Mutating a minibinder against an ECF-type sigma factor

The target is an RNA polymerase ECF-type sigma factor from Bacteroidales.

Target sequence: MEDLEREMLLIAQGNELAFNSFMNRYMDGLYYHSYGILYNKEMAEEIVSDVFLEVWKNRKKIVEVENMKAWLNTLVYRKSISYLRKEKKRHLDVSMDEMTQFCFPVTETPADHMISVEEMRSLQLAIEALPPKCKHVFFLAKIERVPYQQIAEMLDISLATVNYHIGFAMTTLKKKLKHG

Starting binder: MLELFENDPVIRRFAERLEERPDVDFSSPEGYRAARRELEEVLREHPGTPVTREFRWRADYVRIMVAARR

All structures and mutational effects described here come from computation, and none has been measured in the laboratory.

1. The starting binder is the first reference, the design a candidate must beat. I64V and R69D alter its helix 3, where I64 rests against target M23 and L53, and R69 forms a salt bridge with target E16. Predicted affinity is much lower, and the candidate cannot be placed reliably on the target. Valine may underfill a hydrophobic patch and aspartate may repel E16, but their effects cannot be separated.

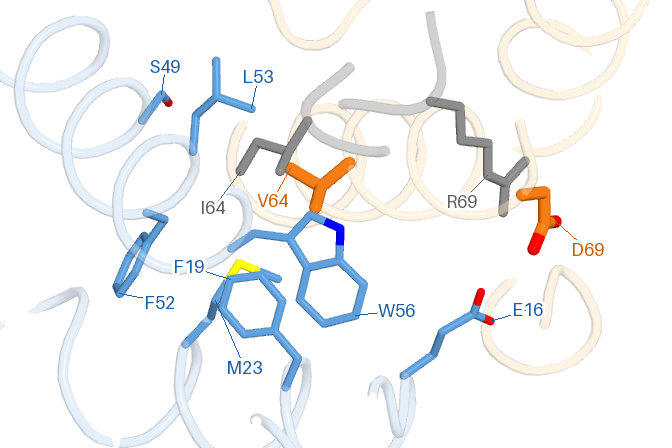
I64V and R69D near target E16, M23 and L53, with old side chains in gray, new ones in orange and target residues in blue. Here and below, any dashes link polar atoms that lie close in one sampled model; the text goes by what most predictions agree on, which may be fewer bonds.

2. P29Y replaces a helix 2 proline that only grazes target E46. The candidate has much lower predicted affinity and no dependable binding mode. A large aromatic ring may be hard to accommodate here.

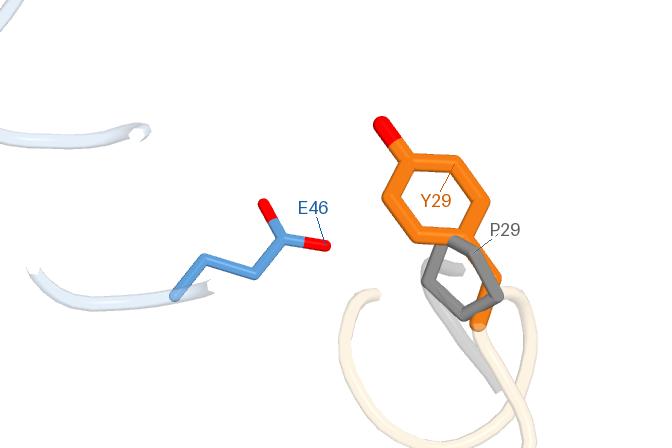
P29Y beside target E46.

3. L4F changes a loop leucine lying against target L17 and N20, while A67L changes a helix 3 alanine touching target L53. Predicted affinity is lower, so the starting binder remains the reference. The modelled arrangement is uncertain, although either larger side chain could crowd its neighbors.

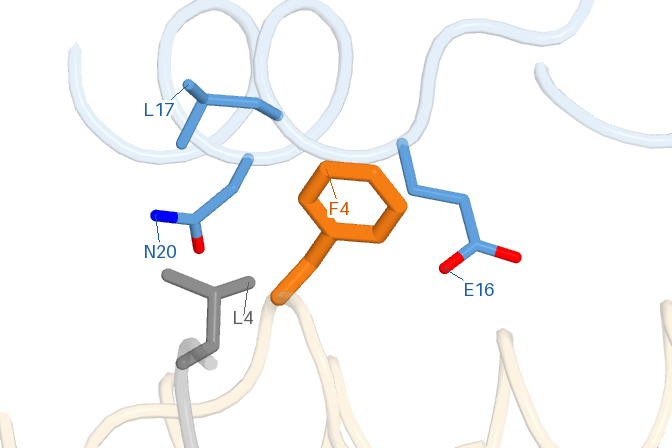
L4F with target E16, L17 and N20.

4. P29S exchanges the helix 2 proline that brushes target E46 for serine. Predicted affinity is higher, and this candidate becomes the reference. S29 hydrogen-bonds to E46, and binder M1 gains a backbone hydrogen bond with target E16. A small hydroxyl-bearing residue probably suits the nearby carboxylate, whereas tyrosine carries its hydroxyl on a long, bulky ring.

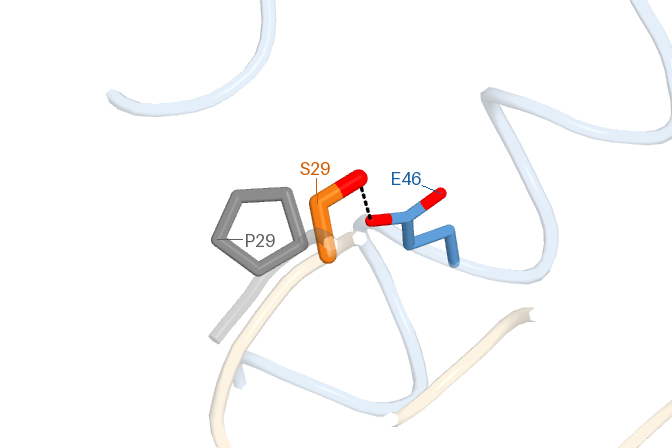
P29S beside target E46.

5. R33I and R36Q replace two helix 2 arginines that form salt bridges with target E46 and E45, respectively. The result is much lower predicted affinity, with no trustworthy model of the complex. Removing positive charge opposite this acidic patch is the likely cause, though the pair does not reveal which arginine matters more.

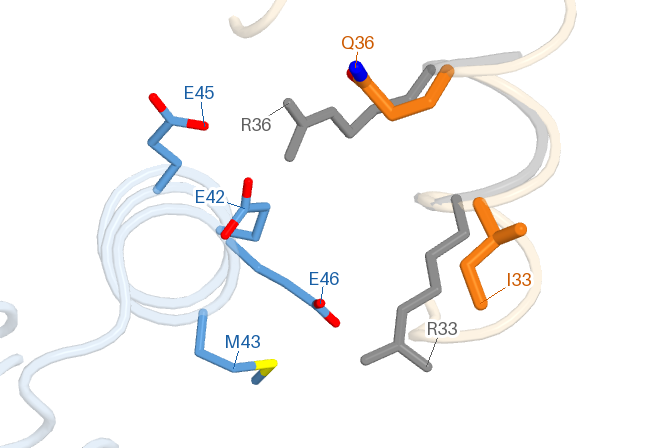
R33I and R36Q, overlaid on the reference pose, near target E42, E45 and E46.

6. R53Y substitutes tyrosine for a helix 3 arginine that pairs with target D28. Predicted affinity is lower, and arginine stays. Y53 lies against target M27 and D28 and hydrogen-bonds to the latter. Elsewhere, binder A68 meets target W56, while binder I64 loses target F52. In this background, the new contacts apparently fail to repay those lost.

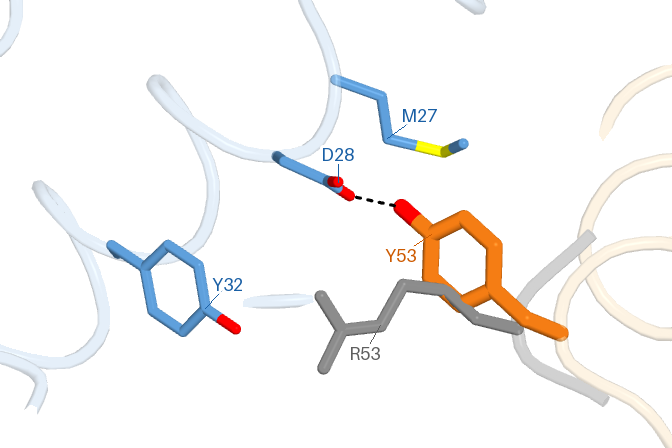
R53Y with target M27, D28 and Y32.

7. D60E lengthens an acidic helix 3 residue that, in the reference, scarcely reaches target S49. This candidate is set aside with lower predicted affinity. E60 does hydrogen-bond to S49, but binder Y32 loses its contact with that serine, and binder M1 its bond to target E16. The longer side chain may gain its hydrogen bond by disturbing the surrounding fit.

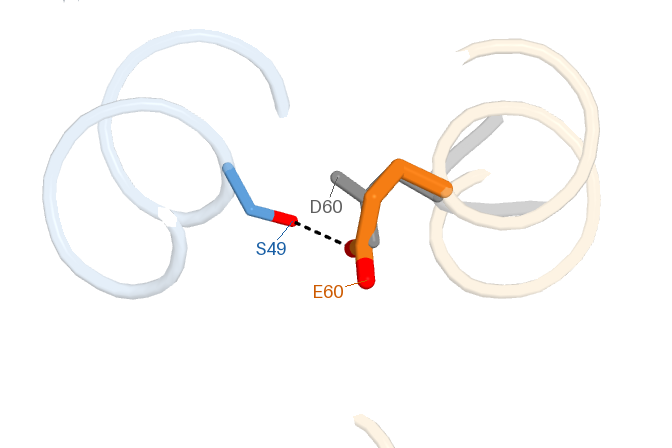
D60E beside target S49.

8. R36N changes only the helix 2 arginine that bridges to target E45. Predicted affinity is much lower. N36 makes no lasting target contact, and the salt bridge from binder R63 to target D50 disappears, as does the bond from binder M1 to target E16. Gains at binder W57 and D60 do not compensate. Position 36 appears to need the reach and charge of arginine, which could also explain candidate 5.

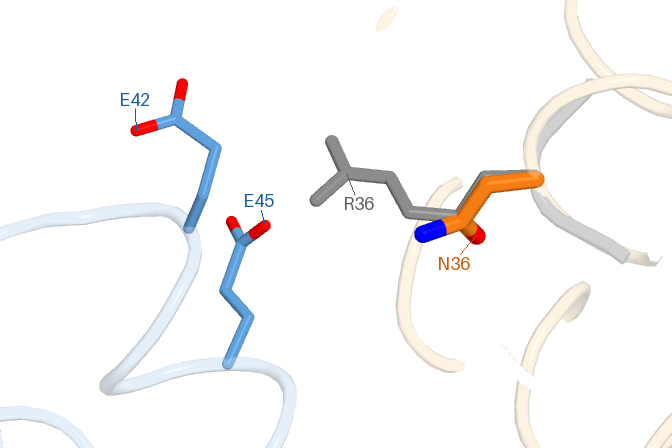
R36N with target E42 and E45.

9. F5Y adds a hydroxyl to a loop phenylalanine that skims target N20, and F55L changes a helix 3 residue with no persistent target contact. With higher predicted affinity, the pair joins P29S in the reference. Y5 hydrogen-bonds to N20 and binder W57 gains contact with target E45, although binder M1 loses its bond to target E16. The new hydroxyl offers a plausible explanation, but L55, still off the interface, may contribute indirectly.

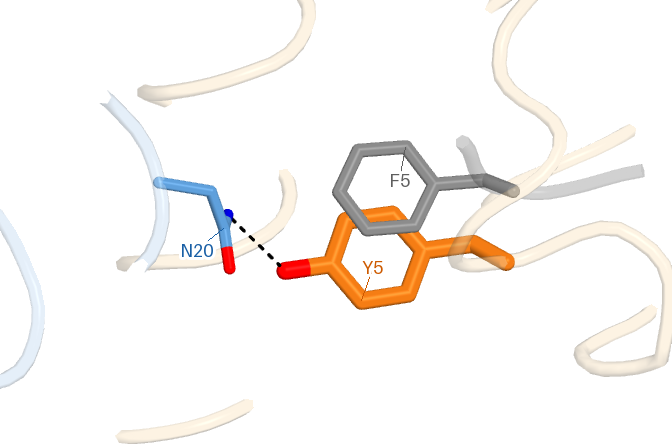
F5Y beside target N20.

10. Y32M replaces the binder's helix 2 tyrosine, which leans on target E46 and S49. Alongside it, R56V replaces a helix 3 arginine that pairs with target E45 but sits near the like charge of target K41. Predicted affinity is much lower, and no reliable complex emerges. Any relief from repulsion seems outweighed by losing the ring, the salt bridge or both.

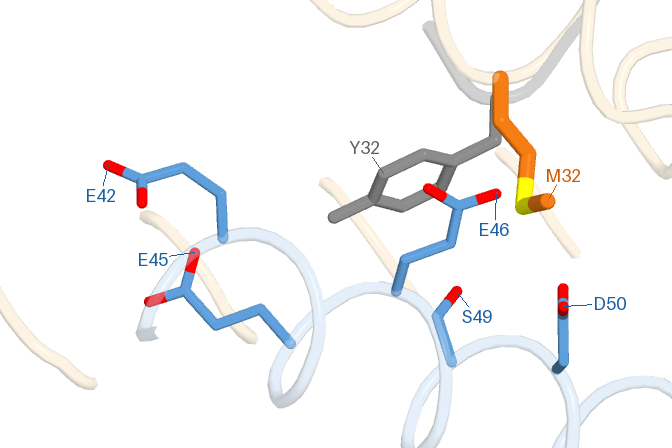
Y32M, overlaid on the reference pose, near target E45, E46 and S49.

11. W57H and I64K both fall in helix 3. W57 contacts target M27, Y31, E45 and V48, while I64 nestles among target M23, F52, L53 and W56. The candidate shows much lower predicted affinity, and its placement is unresolved. Histidine offers less nonpolar surface and lysine brings charge to a hydrophobic patch, so either could be responsible.

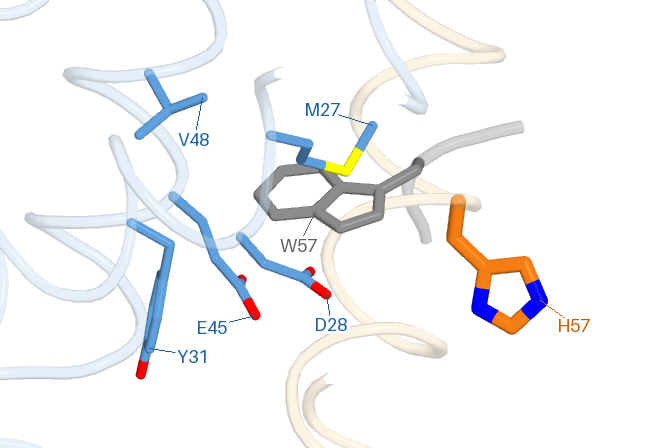
W57H with target M27, Y31, E45 and V48.

12. L4P and V51D change two loop residues: L4 touches target L17 and N20, whereas V51 has no regular partner on the target. Predicted affinity is higher, and both mutations enter the reference. P4 keeps the leucine's partners, binder E3 now meets L17, and binder Y5 settles against N20. Proline may hold this loop in a favorable shape. D51 stays clear of the target, but its share of the gain is unknown.

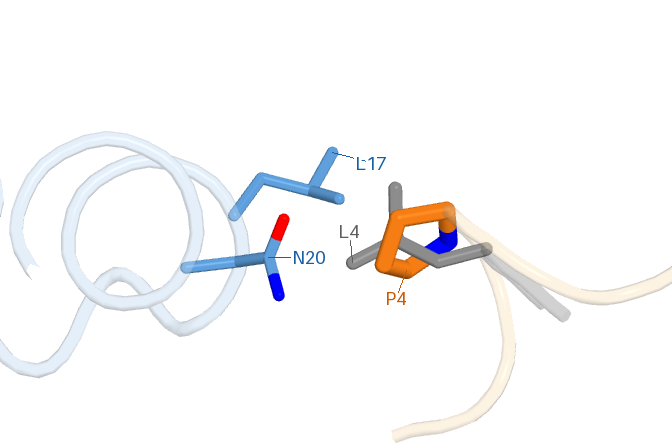
L4P with target L17 and N20.

13. R53Y is applied to the updated reference, where this helix 3 arginine bridges to target D28, touches target Y31 and hydrogen-bonds to target Y32. Predicted affinity is essentially unchanged, and the reference stands. Y53 hydrogen-bonds to D28 and touches Y31, while binder W57 trades Y31 for target S49 and F52. Comparison with candidate 6 suggests that the cost of a mutation depends on the surrounding sequence.

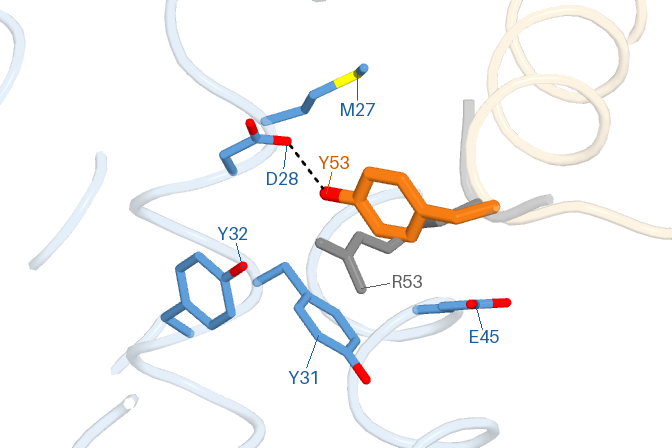
R53Y with target D28, Y31 and Y32.

14. R36A truncates the helix 2 partner of target E45. With it comes Y61H, at a helix 3 tyrosine that hydrogen-bonds to the backbone of target E16 and lies against target E16, F19, N20 and M23. Predicted affinity is much lower, with no convincing bound arrangement. Given candidate 8, losing R36 may be enough, so little can be concluded about histidine.

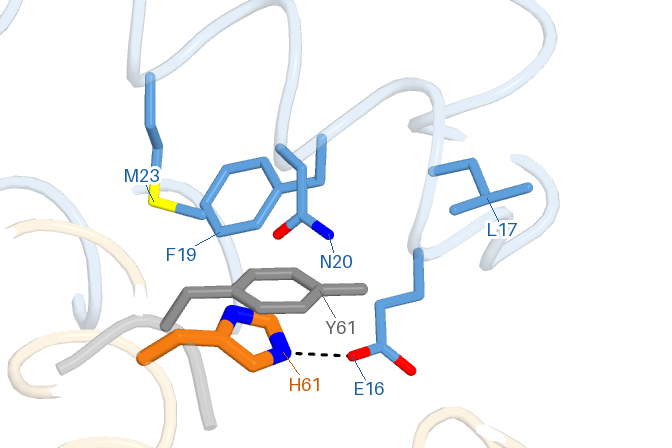
Y61H with target E16, F19, N20 and M23.

15. Y61L alone replaces the same tyrosine, with its ring contacts and its bond to the target E16 backbone. Lower predicted affinity follows, and tyrosine is retained. L61 still touches target F19, N20 and M23 but no longer engages E16. The binder's loop also loses interactions, at E3 with target L17 and at P4 and Y5 with N20. Tyrosine probably both anchors the helix and helps seat that loop.

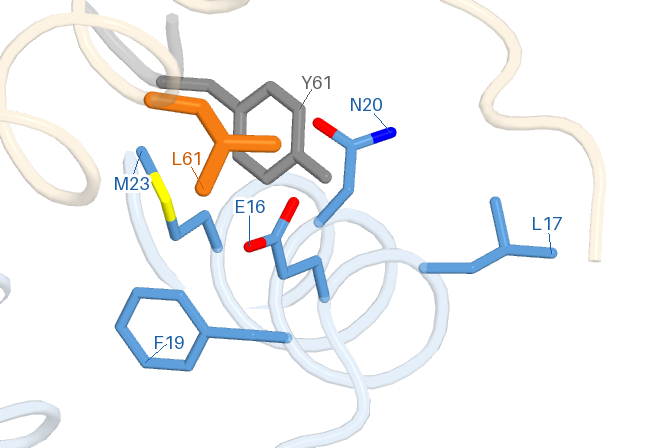
Y61L with target E16, F19, N20 and M23.

16. R33V replaces the helix 2 arginine paired with target E46, and A68F enlarges a helix 3 alanine touching target W56. Predicted affinity stays about level, and neither mutation is adopted. V33 makes no sustained target contact, while F68 spreads across target L53, W56 and K57, and binder I64 shifts from target M23 to F19. Added packing may offset the lost salt bridge, or both changes may matter little.

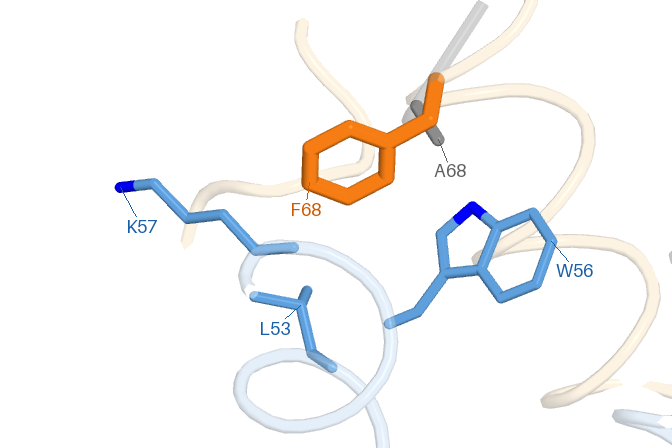
A68F with target L53, W56 and K57.

The best design is candidate 12, which carries L4P, F5Y, P29S, V51D and F55L and has much higher predicted affinity than the starting binder.

Final sequence: MLEPYENDPVIRRFAERLEERPDVDFSSSEGYRAARRELEEVLREHPGTPDTRELRWRADYVRIMVAARR

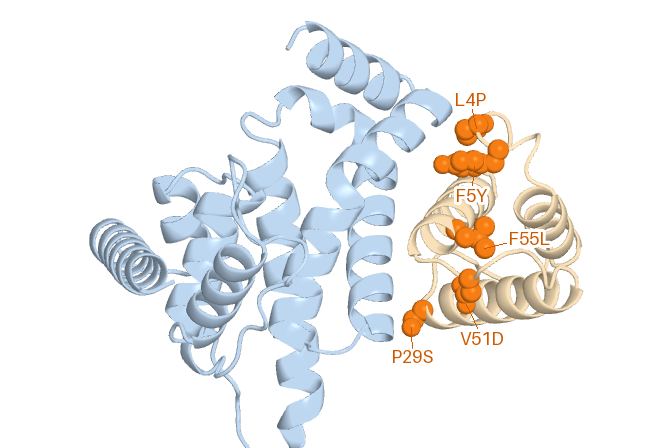
The final complex, with the target in pale blue, the binder in pale orange and side chains that differ from the start as orange spheres.

The predictions favor a binder whose helix 3 covers the target's hydrophobic surface with large side chains: W57 against target M27, Y31 and V48, and I64 against target M23, F52, L53 and W56, although these two are tested only in paired mutations. Between them, position 61 favors tyrosine, which combines packing with a hydrogen bond to the target backbone.

Around this core, the target's acidic residues favor positive or hydrogen-bonding partners. The clearest cases are binder R36 opposite target E45 and a small serine at 29 opposite target E46. Binder R33, R53, R56 and R69 also form salt bridges, with less certain individual value. Near target L17 and N20, the favored loop carries P4 and Y5, each introduced alongside a second mutation.

The predictions argue against a short, neutral residue at binder position 36, a bulky ring at 29, a longer acid at 60 and leucine at 61. More tentatively, they discourage shrinking or charging the hydrophobic core and placing an acid opposite target E16.